# Editing a nanobody against a bacterial cupin

The target is a bacterial cupin domain-containing protein.

Target sequence: MLSRRGFAGCALCAAVGLVATNVQAQTGGVTRTMLGTSDYPGNGKVSILMTVEIPPNAVIARHTHPGVESSVVMEGEVMLELDGQPARTYKAGEGFQVPPGVPHSGRGGPAASKLAATYIVEKDKPLASPA

Starting nanobody, numbered sequentially along the chain: QVQLVESGGGLVQPGGSLRLSCAASGFTFSKAYMTWVRQAPGKGPEWIAVILPDGDIFRTDSTKGRFTISRDNAKNTLYLQMTSLKPEDTALYYCAKMKDWQLFGRVDYRGPGTQVTVSS

In silico complex, binder last:
């Protein structure tokens, strides 16, 4: 089951003396638009193409996929935390892959961000599972 | 005991707007994955959007961003705001409670639906 509860309410409440760039992280509000799917007959996999729209400072909670995610940042930026690697911020034009089963989370930058994402995943499993 | 009752449908001119509501009871609405589905005459059901308990949204591209799903957990109500309506949006619209979110839609319960007719 996908969990988007990376932060309950105000996670970075240092509003005194800080403006806009350090507004508290927010859970929710991410919109994923499914642009298409293609079956892999005989192997139980599906290919999924989508866009991901991330409001300013929104958090994408820690989760896994039952397959590979391949993503490119189209607008703005996203900081990706992938288990076993240091956090890294990806800006427009940059991309990343998340291997099957590897827990990861993300956070959008101070402006709205947009990703193009593809998934090659096991068909009849949830696309994302809380980690 | 689960009840889902849609309202807000009707006859509307092309370019118009409607807001559909789905009143829910008999389960913990705030923890449920909720969805809107439509079925046009002579066609199979078409999944429109799912809203997660935390407000994240998965949606189809077929409505080209004209439809917005939302929820009010205090009122146990799911909404679909439809704008720039076209004749091809004519369909029975129903809400459903999902078992969990999966791309190919496994619903637990659905409502009887509300008819939307877009006619010039």
């Amino acid at each position: 089951m996908l969990s988007r509860r990376g932060f309950a309410g105000c996670a970075l409440c240092a509003a005194v003396g800080l403006v806009a760039t350090n507004v508290q992280a927010q859970t929710g509000g991410v919109t994923r638009t499914m642009l298409g799917t293609s079956d892999y007959p005989g192997n139980g996999k599906v290919s999924i193409l989508m866009t991901v729209e991330i409001p300013p400072n929104a958090v994408i909670a820690r989760h896994t996929h039952p397959g590979v995610e391949s993503s490119v940042v189209m607008e703005g930026e996203v900081m990706l935390e992938l288990d076993g690697q240091p956090a890294r911020t990806y800006k427009a034009g940059e991309g990343f892959q998340v291997p099957p089963g590897v827990p990861h989370s993300g956070r959008g930058g101070p402006a709205a961000s947009k990703l193009a994402a593809t998934y090659i995943v096991e068909k009849d499993k949830p696309l994302a599972s809380p980690a | 005991q689960v009840q889902l009752v849609e309202s807000g449908g009707g006859l509307v001119q092309p370019g118009g707007s409607l807001r559909l509501s789905c009143a829910a009871s008999g389960f913990t609405f705030s923890k449920a994955y909720m969805t809107w589905v439509r079925q046009a005459p002579g066609k199979g059901p078409e999944w429109i959007a799912v809203i997660l308990p935390d407000g994240d949204i998965f949606r189809t591209d077929s409505t080209k961003g004209r439809f917005t799903i939302s929820r009010d957990n205090a009122k146990n109500t799911l909404y679909l705001q439809m704008t720039s309506l076209k004749p091809e949006d004519t369909a029975l619209y129903y809400c459903a409670k999902m078992k969990d979110w999966q791309l190919f839609g496994r619903v637990d319960y659905r409502g009887p639906g509300t008819q939307v007719t877009v006619s010039s």

All structures and outcomes here are computed predictions that have not been tested experimentally.

## Step 1: G55D

The binder's G55, in CDR2, only grazes target G29. Relative to the parent sequence, G55D leaves the predicted association about the same. The aspartate also just brushes G29, so its charge probably finds little use, and the edit is dropped.

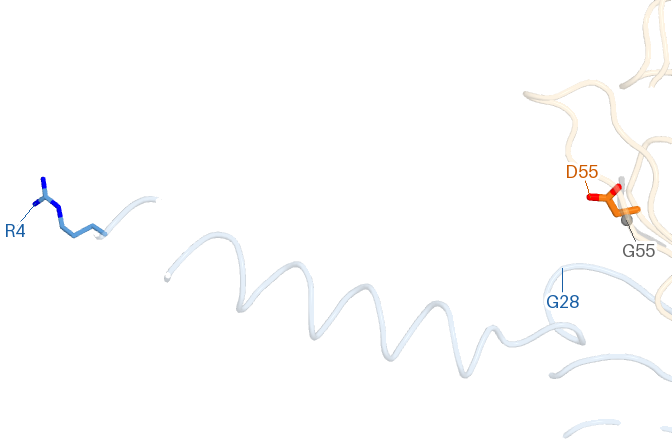
G55D with target R4 and G28, showing the old side chain in gray, the new in orange and target residues in blue. These views use one predicted model apiece and draw its polar contacts as dashes; the text follows the consensus of the predictions, so the two can differ.

## Step 2: R59Y/F104S

In CDR2, R59 pairs its backbone with target R32 and M34, lies against T31 and T33, hydrogen-bonds to T33 and forms a salt bridge with E53. In CDR3, F104 skims target V46. Should R59Y/F104S be adopted, the target is expected to be held more weakly. Tyrosine keeps the backbone pairing but loses T33 and E53, a plausible cost, though F104S may share the blame.

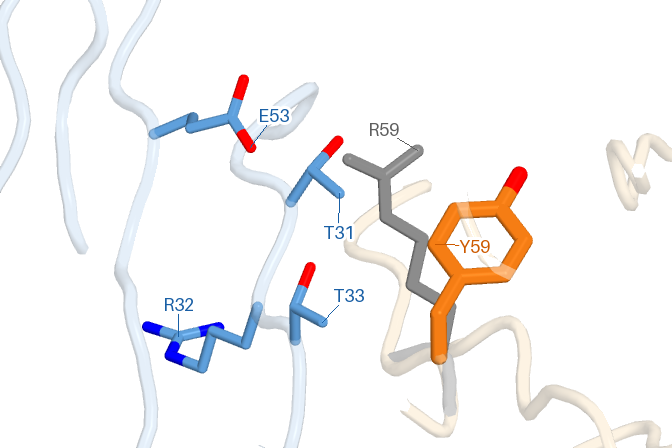
R59Y with target T31, R32, T33 and E53.

## Step 3: D54F/G55W

These CDR2 neighbors lightly touch the target's T27–G29 loop. For D54F/G55W, the predicted binding verdict is unfavorable. The binder docks differently, with both aromatics against target H63 and A128, suggesting that their bulk does not suit the original arrangement.

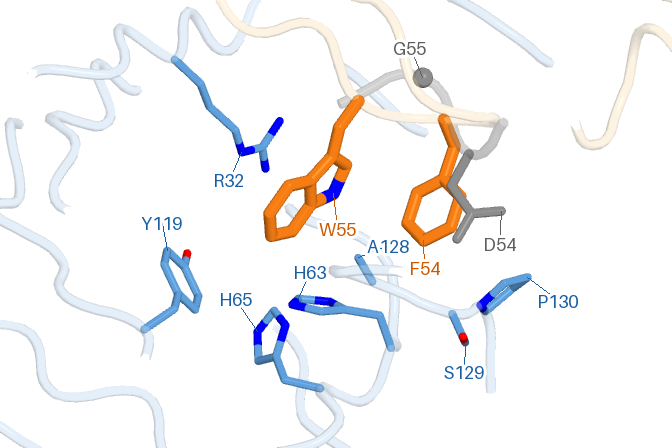
D54F/G55W with target R32, H63, H65, Y119 and A128–P130, the old binder laid onto the new pose.

## Step 4: F58D

In CDR2, F58 rests against target R32. Compared with the parent sequence, F58D greatly weakens the predicted association. No reliable complex emerges, so contacts cannot explain the loss, though placing a charge in a site shaped for a ring may be costly.

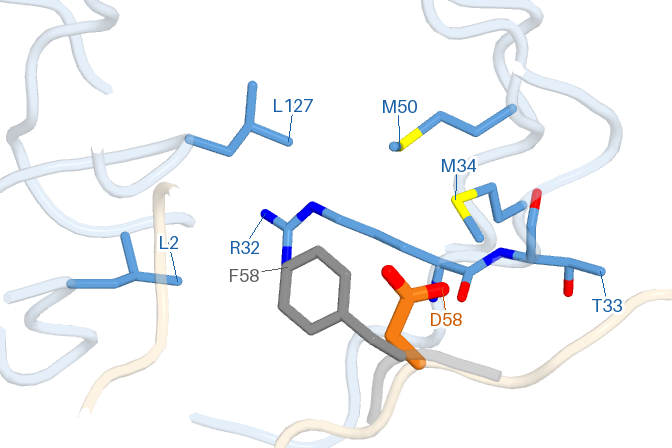
F58D laid onto the earlier pose, with target R32, M34, M50 and L127.

## Step 5: Y33D/R59Y

Y33, in CDR1, has no steady target contact, while the binder's R59 engages target T31–M34 and E53. With Y33D/R59Y, the target is expected to be held far more weakly. The binder cannot be placed with confidence. R59Y still allowed docking in step 2, which casts suspicion on Y33D without isolating it.

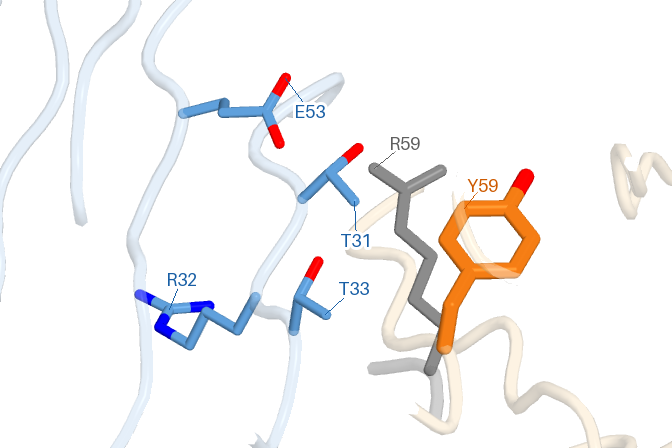
R59Y laid onto the earlier pose, with target T31, R32, T33 and E53.

## Step 6: K99S/W101V

In CDR3, K99 makes no lasting contact and W101 leans on target L127. The predicted binding verdict on K99S/W101V is favorable, and both edits enter the parent sequence.

V101 now forms a backbone hydrogen bond with target L127, and the binder's D100 meets target P126, although L103 leaves target M34 and I48. A smaller side chain may let the backbones approach, but the two edits cannot be credited separately.

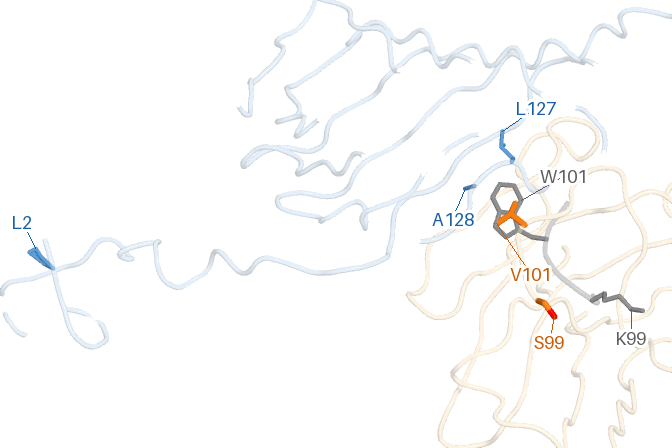
K99S/W101V with target L2, L127 and A128.

## Step 7: R59K/Q102G

The binder's R59 lies along target T31–M34, and Q102, in CDR3, grazes target K125 and P126. Relative to the parent sequence, R59K/Q102G weakens the modelled association. The binder shifts and V101 loses its new bond. Lysine keeps the charge but bonds with neither target T33 nor E53, perhaps because it lacks arginine's reach. Glycine may also loosen CDR3.

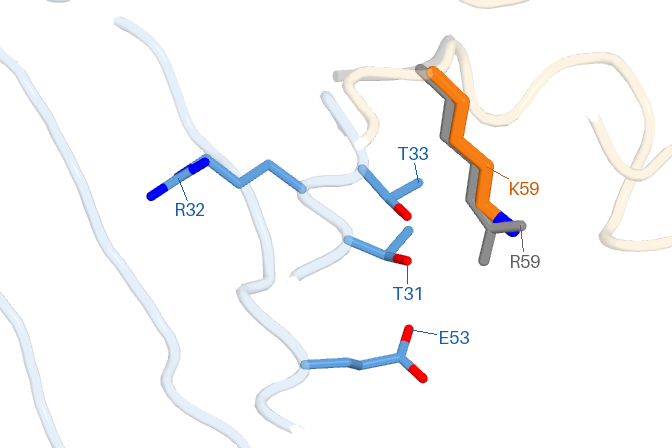
R59K with target T31, R32, T33 and E53.

## Step 8: D100G

In CDR3, D100 sits against target P126. Should D100G be adopted, the target is predicted to be held more tightly, so the edit joins the parent sequence.

Glycine itself hardly touches the target, but new backbone bonds join V101 to target A128 and D54 to target G28, and Y33 reaches target P130. Glycine's flexibility probably lets the binder settle closer, outweighing the loss of a salt bridge between D56 and target R32.

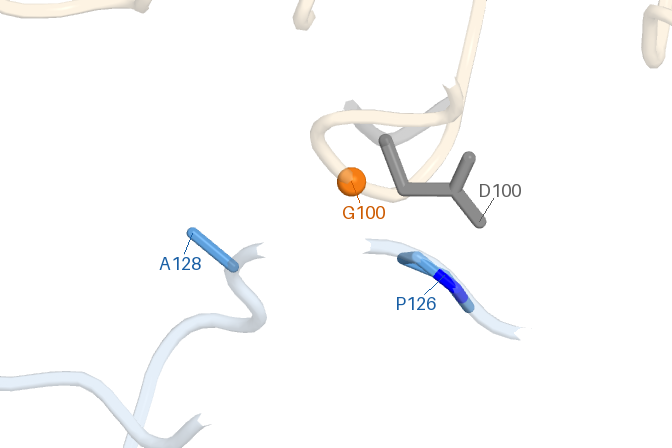
D100G with target P126 and A128.

## Step 9: F58A

The binder's F58 now nestles among target R32, M50 and L127. For F58A, the computed binding verdict is unfavorable. Alanine barely reaches R32 and misses the other two, probably leaving the ring's space unfilled.

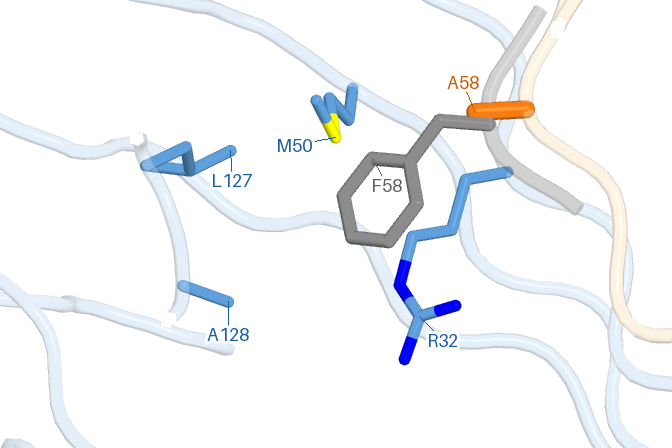
F58A with target R32, M50, L127 and A128.

## Step 10: Y33F/F58A

The same ring is removed, along with the hydroxyl of Y33, which rests on target P130. Against the parent sequence, Y33F/F58A sharply weakens the predicted association. F33 makes no steady contact. Since the drop exceeds that of F58A alone, the hydroxyl may help position this CDR1 ring.

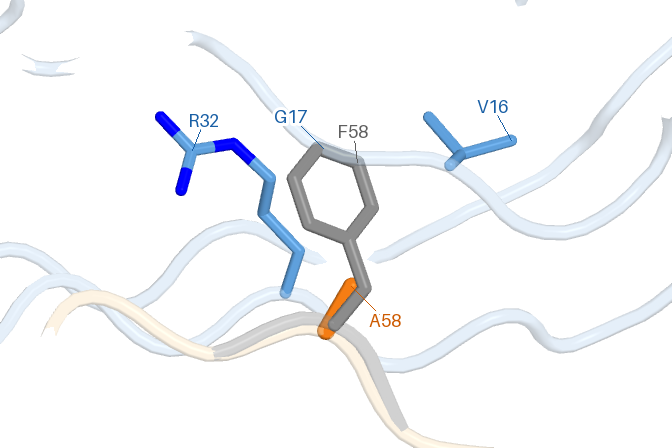
F58A with target V16, G17 and R32, the old binder laid onto the new pose.

## Step 11: D54V/F104S

The binder's D54 shares a backbone bond with target G28, and F104 now covers target T37, V46, I48 and K123. With D54V/F104S, the target is expected to be held more weakly. The pose moves and both interactions disappear. Serine is probably too small and polar for that largely hydrophobic patch, though valine may contribute too.

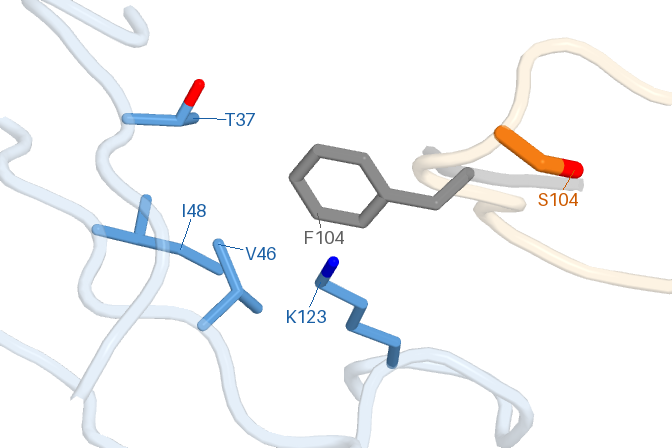
F104S with target T37, V46, I48 and K123.

## Step 12: Q102D/L103I

In CDR3, Q102 skims target K123–P126 and L103 touches target L127. The predicted binding verdict on Q102D/L103I is neutral, and the parent sequence stays. I103 picks up target M34 and I48 while F104 gives up target T37 and I48, so gains and losses may cancel.

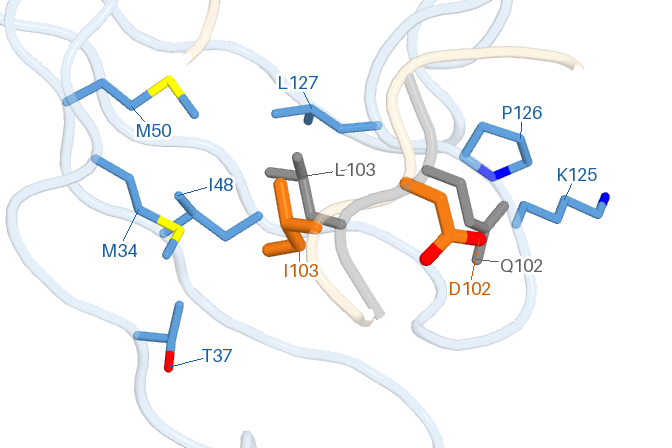
Q102D/L103I with target M34, T37, I48, M50 and K125–L127.

## Step 13: I57Q/V101T

In CDR2, I57 touches target T31 and pairs its backbone with V30 and R32. V101 pairs likewise with target L127 and A128. Relative to the parent sequence, I57Q/V101T greatly weakens the computed association.

Q57 preserves its contacts, but the binder shifts and T101 disengages. Threonine is about valine's size, which hints that polarity is the problem, although neither edit is tested alone.

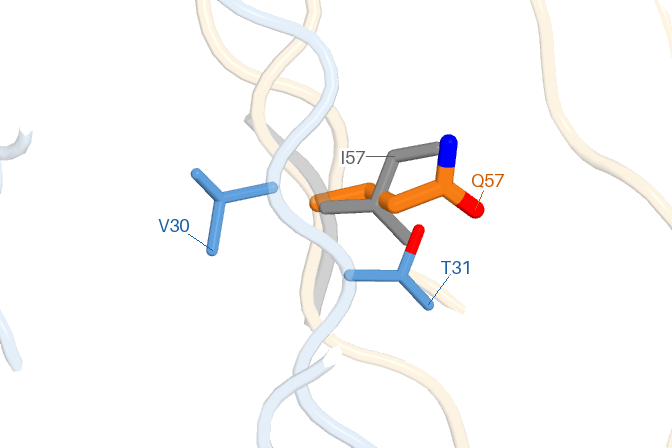
I57Q with target V30 and T31, the old binder laid onto the new pose.

## Step 14: K31D

The binder's K31, in CDR1, has no steady partner. Should K31D be adopted, the target is expected to be held about equally tightly. Aspartate finds no partner either, which likely explains why reversing the charge matters little. The parent sequence keeps lysine.

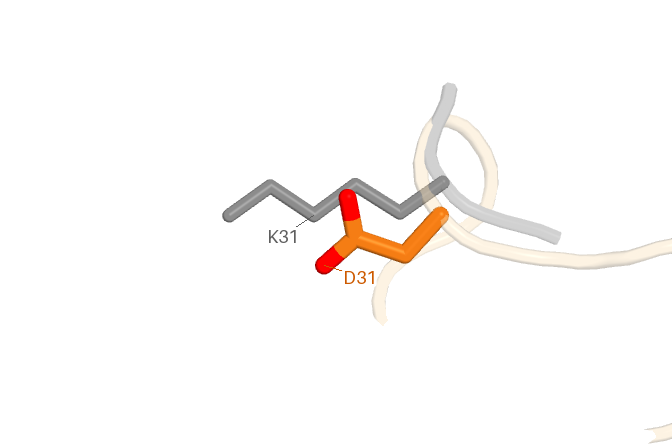
K31D, with no target residue close enough to draw.

## Step 15: F58A/M98S

The binder's F58 contacts target R32, M50 and L127, while M98, in CDR3, makes no lasting target contact. For F58A/M98S, the predicted binding verdict is favorable, and both edits are carried forward.

A58 only brushes target R32, and S98 has no steady contact. Because F58A alone hurt this same parent, M98S makes the difference. The contacts do not explain how, though a smaller residue may let CDR3 sit differently.

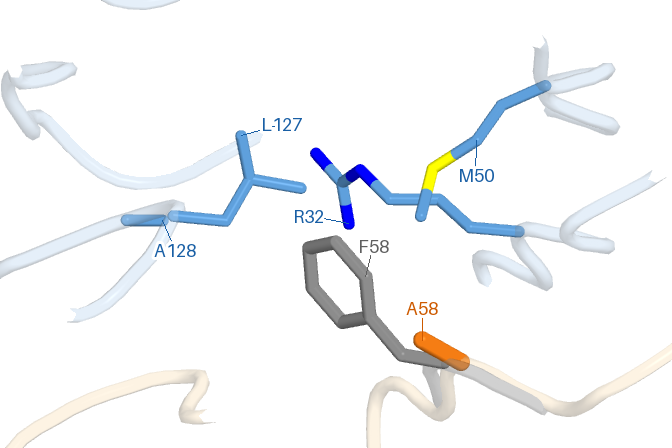
F58A with target R32, M50, L127 and A128.

## Step 16: A58Q/Q102F

The binder's A58 grazes target R32, while Q102 now hydrogen-bonds to the backbone of target D124 and rests on P126. Compared with the parent sequence, A58Q/Q102F greatly weakens the predicted association.

In a shifted pose, F102 lies against target M34, I48 and M50, and V101 loses both backbone bonds. The ring may pull CDR3 away from the target loop, though A58Q could also contribute.

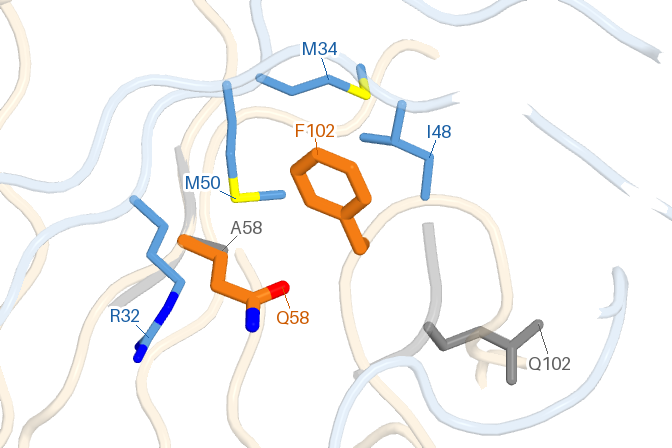
A58Q/Q102F with target R32, M34, I48 and M50, the old binder laid onto the new pose.

## Step 17: D56Y

In CDR2, D56 fits against target G28 and V30 and hydrogen-bonds to the backbone of G29 and V30. With D56Y, the target is expected to be held far more weakly. No dependable pose results. Bulky tyrosine probably cannot replace a compact carboxylate that accepts bonds from backbone amides.

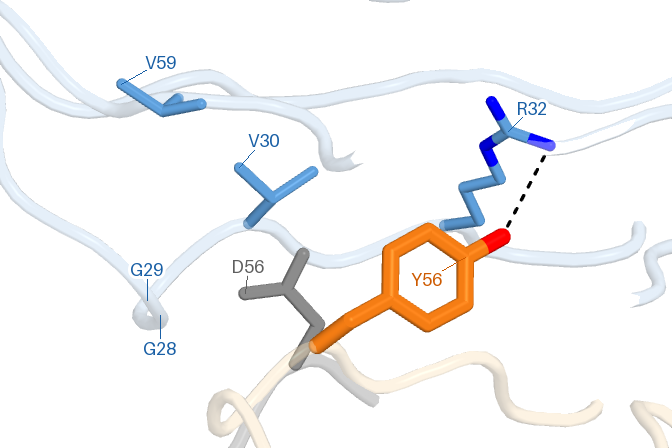
D56Y with target G28, G29, V30, R32 and V59.

## Step 18: I57H/G100R

The binder's I57 runs along target V30–R32, and G100 lightly touches target P126 and A128. The predicted binding verdict on I57H/G100R is strongly unfavorable.

H57 adds a hydrogen bond to target T31 and R100 meets target P126 and S129, but Y33 loses target P130 and Q102 loses its bond to target D124. Arginine may undo the fit that glycine allowed, though histidine's share is unknown.

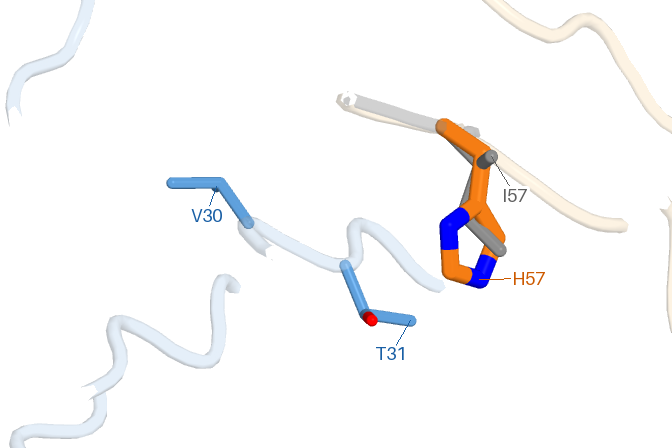
I57H with target V30 and T31.

## The final design: F58A/M98S/K99S/D100G/W101V

The best design comes from step 15 and is predicted to bind far better than the start, with a confidently modelled interface.

Final sequence: QVQLVESGGGLVQPGGSLRLSCAASGFTFSKAYMTWVRQAPGKGPEWIAVILPDGDIARTDSTKGRFTISRDNAKNTLYLQMTSLKPEDTALYYCAKSSGVQLFGRVDYRGPGTQVTVSS

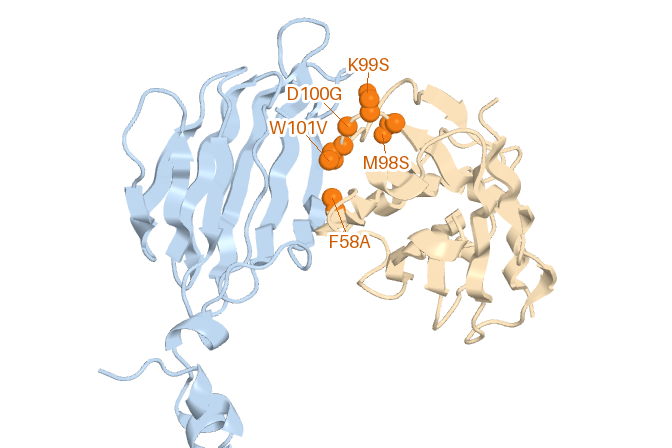
The final complex, with the target in pale blue, the binder in pale orange and side chains that differ from the start as orange spheres.

## What this target wants

The predictions favor backbone pairing in two places: binder I57, R59 and D61 along target V30–M34, and binder V101 along target L127–A128. Around the first, they favor a compact hydrogen-bond acceptor at binder position 56 and arginine at 59. Around the second, they favor small residues at 98–100, valine at 101 and a polar side chain at 102.

Binder aromatics complete the modelled fit, with Y33 on target P130, W47 on target M34 and F104 on target V46 and I48. Position 58 prefers phenylalanine to alanine while M98 remains, and alanine does well only alongside M98S.

The predictions argue against bulky aromatics at binder positions 54–56 and aspartate at 58. Above all, they discourage edits that pull CDR3 off the target's backbone, even when those edits add contacts elsewhere.